Substitutions in a nanobody against a Clostridiaceae NUDIX protein

The target is a NUDIX domain-containing protein from a Clostridiaceae bacterium.

Target sequence: MIKVTFHSDTEVDEKNLIIAIIASIYNKKWVFCKHSKRGTFEMPAGRREKNESIENTARRELYEETGATKFDLYPVSVYSVIENHQTNYGKLFFADIKVMKRIPEGSEMDFIILSDNLPEKLTYEYIQTKLFEKALEYAISNSFISS

Starting nanobody, numbered sequentially along the chain: QVQLVESGGGSVQAGGSLRLSCAASGNISILYTMGWFRQAPGKEREGVAALVPITGITYYADSVKGRFTVSLDNAKNTVYLQMNSLKPEDTALYYCAATEIILSNKWTREEYYAYWGQGTQVTVSA

In silico complex, binder last:
């Protein structure tokens, strides 16, 4: 059983946030990356590196996976995933991408798509669906996307 | 429901120039990468150039860099391939191709392109 829960920033120490995930738009459409090995779509995401803030993780991963070089980045929520009695914490961001360049060499992503909706073949479908719904709510509430 | 139609092929002497055109029609709003492939007799089809209209990024095979230029006329929904300093090795059937995805480093992978023209022949004599 997998459970996704959202938390306030003060409930979880940043040192425990291991993943940044970024729900991103470009030209009013959502950005998803196709993973070269898994063959499924993902929101841009990655693990925090040593001595890296979770916000800098988000900025780095967004560039590395989409080629975005200019964007506005907003925190949306800290979240937890509970699976098999293990709890992992991450942070969900929203990004409004302004400039997209070539995806850097060495990326694990084959290409990106621009989509109005969630794609059908998601990596970790349940988790990404919950996170995307939260980010969509944020984007609508802040007038980035029309309802 | 996208149709791609190439034109502008022909015969030219080495050192000459040609401009290929690819007119796109139908549901073209879904096209995010457009490109040119070529196939010489007895060889595999290879990527020549590609363009991502929404970002303006272009890609070129090493063999054509500095000689070929890909461009887009948004008003006519037409992609061009300007081919200068042509060599006999450029002789091939040239195809226009397009896809609904934004390609980057893998722009030469023909399996990612969903829409294809029928091709236009370019012949470069020594």
């Amino acid at each position: 059983m997998i459970k996704v829960t959202f938390h306030s920033d003060t409930e979880v120490d940043e040192k425990n946030l291991i993943i940044a995930i970024i729900a991103s738009i470009y030209n009013k459409k959502w950005v998803f990356c196709k993973h070269s090995k898994r063959g499924t779509f993902e929101m841009p995401a990655g693990r925090r590196e040593k001595n890296e803030s979770i916000e800098n993780t988000a900025r780095r991963e967004l560039y590395e996976e989409t080629g975005a070089t200019k964007f506005d980045l907003y925190p949306v929520s800290v979240y937890s995933v509970i699976e098999n009695h293990q709890t992992n914490y991450g942070k969900l961001f929203f990004a409004d991408i302004k400039v997209m360049k070539r995806i850097p060499e060495g990326s694990e992503m084959d290409f990106i798509i621009l989509s109005d909706n969630l794609p059908e073949k998601l990596t970790y479908e349940y988790i990404q669906t919950k996170l995307f719904e939260k980010a969509l709510e944020y984007a609508i509430s802040n007038s980035f996307i029309s309802s | 429901q996208v149709q791609l139609v190439e034109s502008g092929g022909g015969s030219v002497q080495a050192g000459g120039s040609l401009r290929l055109s690819c007119a796109a029609s139908g549901n073209i709003s879904i096209l995010y990468t457009m490109g040119w492939f070529r196939q010489a007799p007895g060889k595999e089809r290879e990527g020549v150039a590609a363009l991502v209209p929404i970002t303006g990024i272009t890609y070129y095979a090493d063999s054509v860099k500095g000689r070929f230029t890909v461009s887009l006329d948004n008003a006519k929904n037409t992609v061009y391939l300007q081919m200068n300093s042509l060599k006999p090795e450029d002789t091939a059937l040239y195809y226009c191709a397009a896809t609904e995805i934004i390609l980057s480093n893998k722009w030469t992978r023909e399996e990612y392109y969903a829409y294809w023209g029928q091709g236009t022949q370019v012949t470069v004599s020594a």

All structures and binding effects described here are computed predictions, not experimental measurements.

The first mutant carries T55N in CDR2, which is predicted to make the binder more potent than the starting design. Thr55 rests against the target's Tyr26, whereas Asn55 hydrogen-bonds to the backbone of the target's Met100. Reaching that backbone with an amide seems to outweigh the loss of a neighboring backbone hydrogen bond from binder Ile54 to Tyr26. This mutant becomes the current lead.

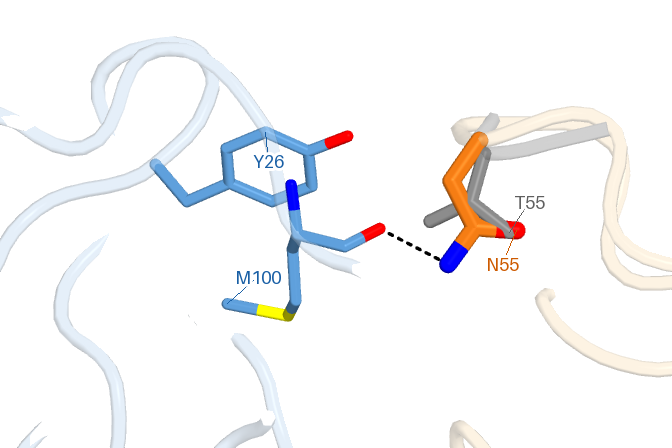
T55N near target Tyr26 and Met100, with the old side chain in gray, the new one in orange and target residues in blue. Dashes in these pictures mark polar contacts in a single prediction; the description keeps to bonds found in a majority of the models.

The I101R mutant, in CDR3, is classed as affinity-enhancing in the predictions. Both isoleucine and arginine lie against the target's Phe111. Arginine can offer an aromatic ring a long aliphatic stem and a positive charge, but the contacts do not explain the gain. I101R joins T55N in the current lead.

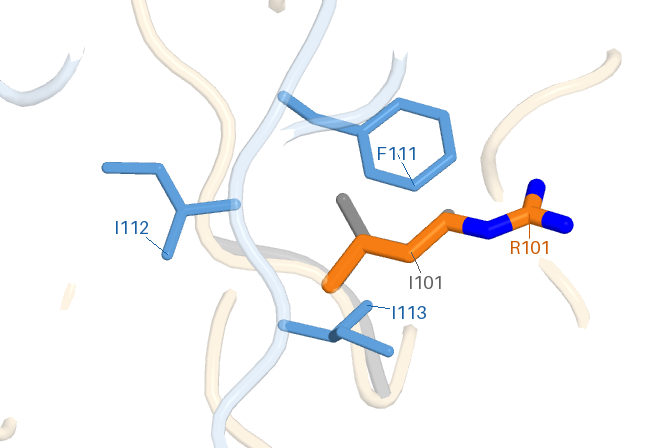
I101R near target Phe111, Ile112 and Ile113.

With Y59F in CDR2, the binder is expected to hold the target about as tightly as the current lead does. Either ring sits against the target's Arg102, suggesting that the hydroxyl adds little. Tyr59 stays.

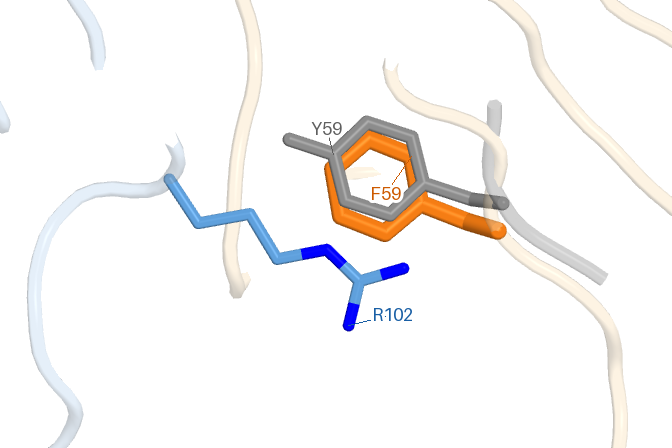
Y59F beside target Arg102.

Combining Y32L in CDR1 with R101P, L103Y and K106A in CDR3 may render the binder far less potent. In the current lead, Tyr32 touches the target's Leu114, Arg101 and Leu103 meet its Phe111, and Lys106 forms a salt bridge with its Asp110. The mutant cannot be placed reliably on the target, so its contacts are unknown. No single substitution can be blamed, and none is kept.

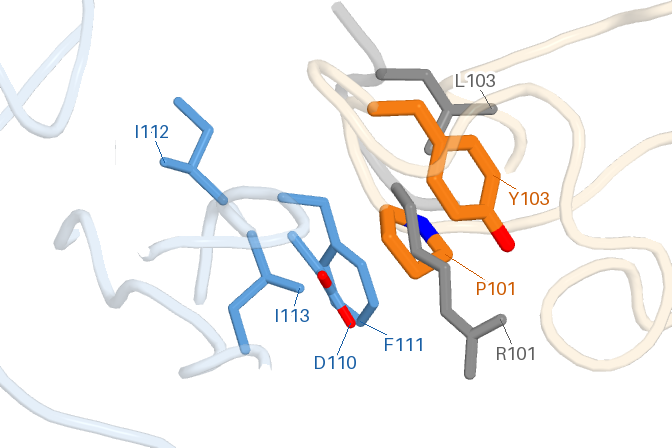
L103Y and R101P near target Asp110, Phe111, Ile112 and Ile113.

The mutant with I57Q, Y59E, R101A and Y112K is predicted to be strongly affinity-reducing. In CDR2, Gln57 keeps the isoleucine's contact with target Arg102 but loses target Lys101, and Glu59 replaces ring contact with a salt bridge to Arg102. In CDR3, Ala101 still touches target Phe111. Lys112 forms a salt bridge with target Asp110, giving up the tyrosine's hydrogen bond and its packing against Asp110 and Phe111. The new charge pairs apparently cannot make up for what is removed, and the set is dropped.

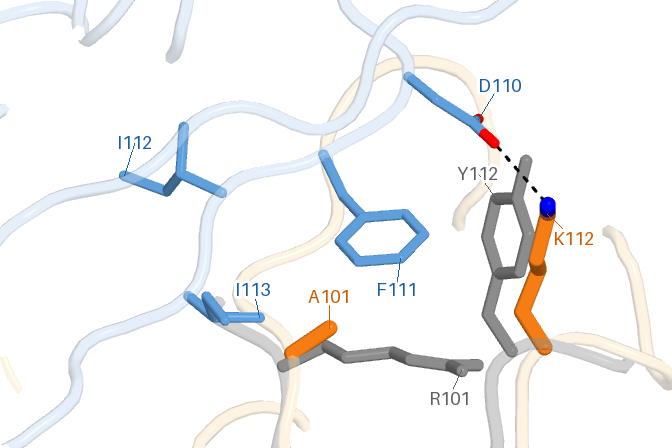
R101A and Y112K near target Asp110, Phe111, Ile112 and Ile113.

With Y112V alone, the modelled binding is much looser than the current lead's. The binder's Tyr112 hydrogen-bonds to target Asp110 and lies against both Asp110 and Phe111, while valine makes no lasting contact. It is probably too short to reach this surface, so tyrosine is retained.

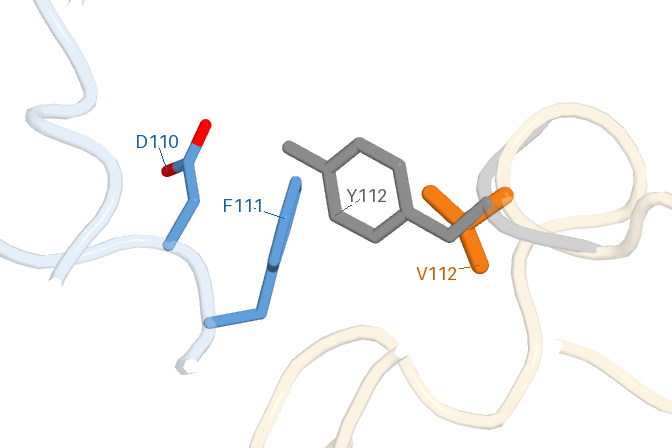
Y112V near target Asp110 and Phe111.

S104N in CDR3 is expected to make the binder less potent. Ser104 touches the target's Ile103 and hydrogen-bonds to its backbone. Asparagine still touches Ile103 but bonds instead to the backbone of target Met109 and Asp110, and binder Arg109 gains a salt bridge to Asp110. The contacts give no clear reason for the decline, though the larger side chain may fit the loop less easily. Ser104 stays.

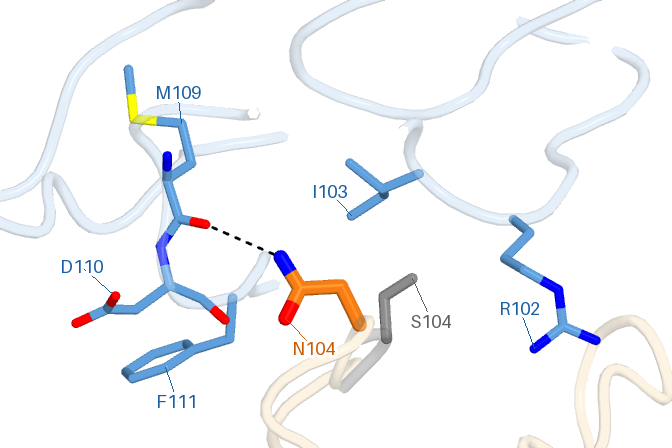
S104N among target Arg102, Ile103, Met109, Asp110 and Phe111.

The predictions class R101L as affinity-reducing. Leucine touches the target's Phe111, as arginine does, so the contacts again leave the difference unexplained. Since isoleucine also fares worse than arginine, hydrophobicity alone seems insufficient, and length or charge may matter. Arg101 is kept.

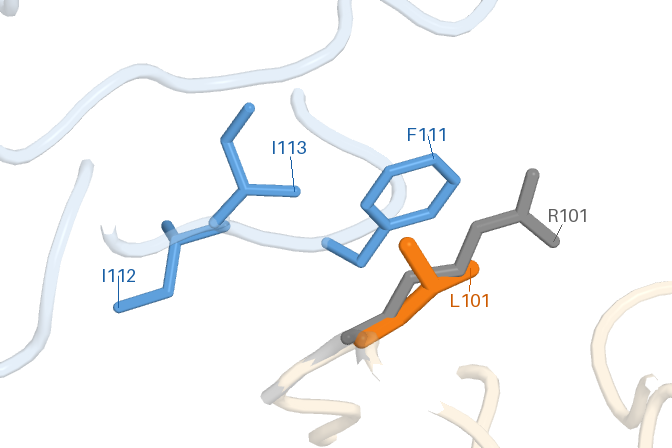
R101L near target Phe111, Ile112 and Ile113.

For L103W in CDR3, the computed result is far looser binding. The binder's Leu103 sits against target Phe111, but tryptophan only grazes Phe111 and the target's Ile103. The salt bridge from binder Lys106 to target Asp110 also disappears. The bulky indole probably fits poorly and disturbs the surrounding loop, and it is not adopted.

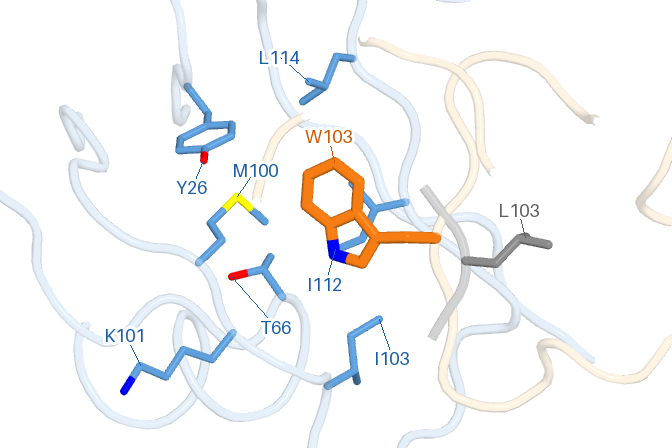
L103W with target residues including Tyr26, Met100, Ile103, Ile112 and Leu114.

Together, I57V, R101L, N105P and Y112L may leave the binder less potent than the current lead. Val57 and Leu101 preserve their predecessors' contacts. In CDR3, Pro105 trades asparagine's hydrogen bond to the target's Ile103 backbone for packing against target Ile103 and Glu105. Leu112 keeps target Phe111 but loses Asp110. Binder Ser104 shifts its hydrogen bonding from the Ile103 backbone to that of Asp110, and binder Lys106 gains a bond to target Ser36. R101L is unfavorable alone and could account for the decline, leaving the other effects uncertain. The current lead stands.

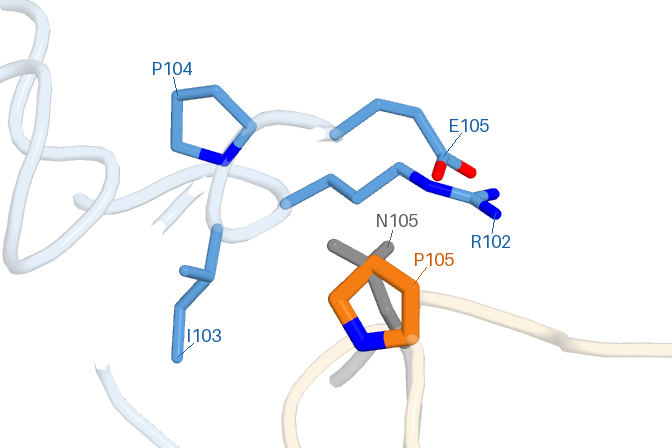
N105P near target Arg102, Ile103, Pro104 and Glu105.

The mutant combining I57V, R101L, N105R and E110A is computed to be affinity-reducing. Arg105 exchanges the bond to target Ile103 for hydrogen bonds to target Ser36 and the Ser107 backbone, plus a salt bridge to Asp110. Leu101 still meets Phe111, and binder position 110, in CDR3, has no persistent contact as glutamate or alanine. Binder Ser104 again switches to the Asp110 backbone. Packing thins elsewhere: Val57 loses target Lys101, Tyr59 loses target Arg102, and Tyr112 no longer rests against Asp110. These losses, along with R101L, may outweigh the added polar contacts. The set is discarded.

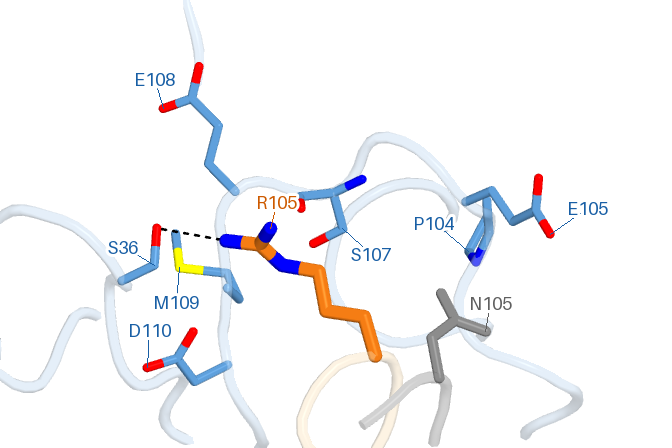
N105R near target Ser36, Glu105, Ser107 and Asp110.

With Y32F, I102H, S104A and N105I, binding is predicted to be much looser. In the current lead, Tyr32 and CDR3's Ile102 both contact target Leu114. Ile102 also lies against target Ile112 and pairs with it backbone to backbone, while Ser104 and Asn105 bond to the target's Ile103 backbone. The mutant yields no trustworthy bound structure. A more polar residue at 102 and the removal of two hydrogen-bonding side chains are plausible causes, but cannot be separated. None is carried forward.

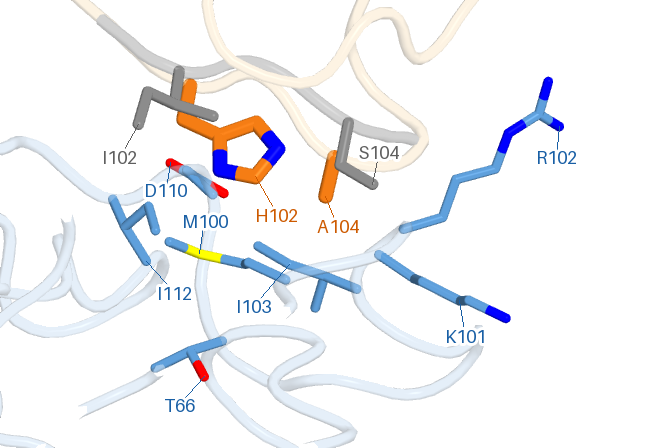
I102H and S104A near target Lys101, Arg102, Ile103, Asp110 and Ile112.

Y32Q, R101L, N105P and Y112L together are expected to render the binder far less potent. Gln32 only brushes the target's Leu114, where tyrosine makes firm contact. The other three behave as in the earlier mutant that shares them, binder Ser104 again moves to the target's Asp110 backbone, and binder Arg109 gains a salt bridge to Asp110. That earlier mutant suffers less, which points to the loss of Tyr32's ring, although the two also differ at position 57. The current lead is unchanged.

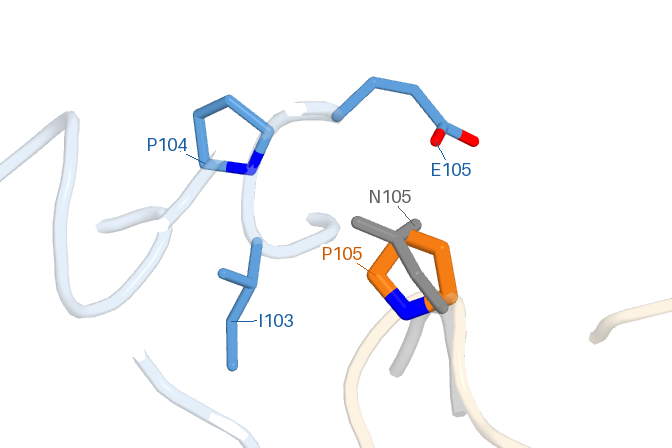
N105P beside target Ile103, Pro104 and Glu105.

The mutant with S104G, N105P, K106R and Y112F is classed by prediction as affinity-enhancing. Gly104 only skims target Ile103 and Asp110, and Pro105 rests against target Ile103 and Glu105, so both former hydrogen bonds to the Ile103 backbone are gone. Arg106 keeps lysine's packing and salt bridge with Asp110 and adds hydrogen bonds to the backbone of target Ser107 and Met109, a task suited to the several donors of its guanidinium group. Phe112 loses tyrosine's hydrogen bond but still covers Asp110 and Phe111. Glycine and proline may help shape the turn, though no substitution can be credited alone. All four enter the current lead.

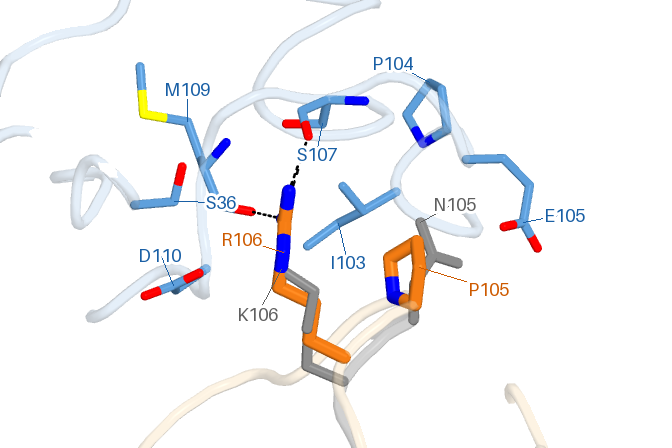
K106R and N105P near target Ile103, Glu105, Ser107, Met109 and Asp110.

With L103A, the binder is modelled to bind more loosely than this new lead. Alanine loses leucine's contact with target Phe111 and makes only glancing contact with target Ile103. Given the tryptophan result, the site appears to suit a medium-sized hydrophobic side chain. Leu103 stays.

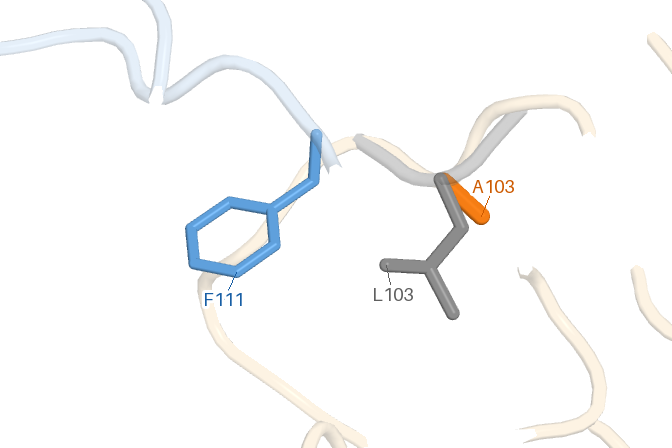
L103A beside target Phe111.

The best design overall carries T55N, I101R, S104G, N105P, K106R and Y112F. It has a confidently modelled interface and is predicted to bind far better than the starting nanobody.

Final sequence: QVQLVESGGGSVQAGGSLRLSCAASGNISILYTMGWFRQAPGKEREGVAALVPINGITYYADSVKGRFTVSLDNAKNTVYLQMNSLKPEDTALYYCAATERILGPRWTREEFYAYWGQGTQVTVSA

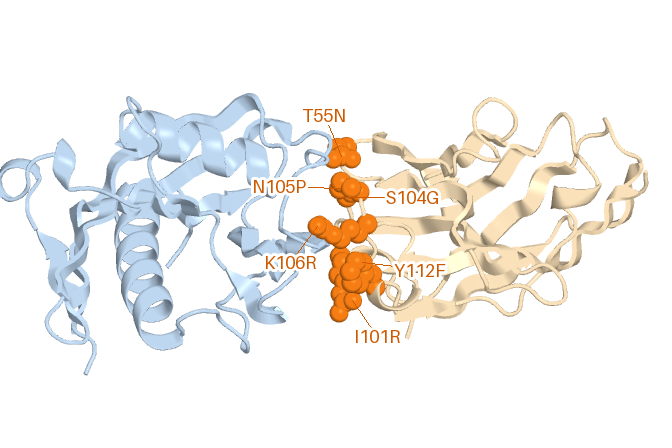
The final complex, with the target in pale blue, the binder in pale orange and side chains that differ from the start as orange spheres.

The predictions favor a binder that covers the target's stretch from Asp110 to Leu114. Around target Phe111, they prefer arginine at binder position 101, leucine at 103 and an aromatic ring at 112. The binder's Ile102 pairs with the backbone of target Ile112 and shares Leu114 with binder Tyr32, although neither position is tested alone. Target Asp110 takes salt bridges from binder Arg106 and Arg109, with Arg106 also bonding to the nearby target backbone and accompanied by Gly104 and Pro105.

In CDR2, the predictions favor Asn55 reaching the backbone of target Met100, with either tyrosine or phenylalanine at 59 against target Arg102. Binder Ile54 lies against target Tyr26 and Asn27, Ile57 covers target Lys101 and Arg102, and Thr58 makes a backbone hydrogen bond with Arg102.

The predictions disfavor a much larger or smaller side chain at binder position 103, a short one at 112, leucine or isoleucine at 101 and asparagine at 104. They also suggest caution about removing the ring at 32, and about expecting new salt bridges to compensate for lost packing.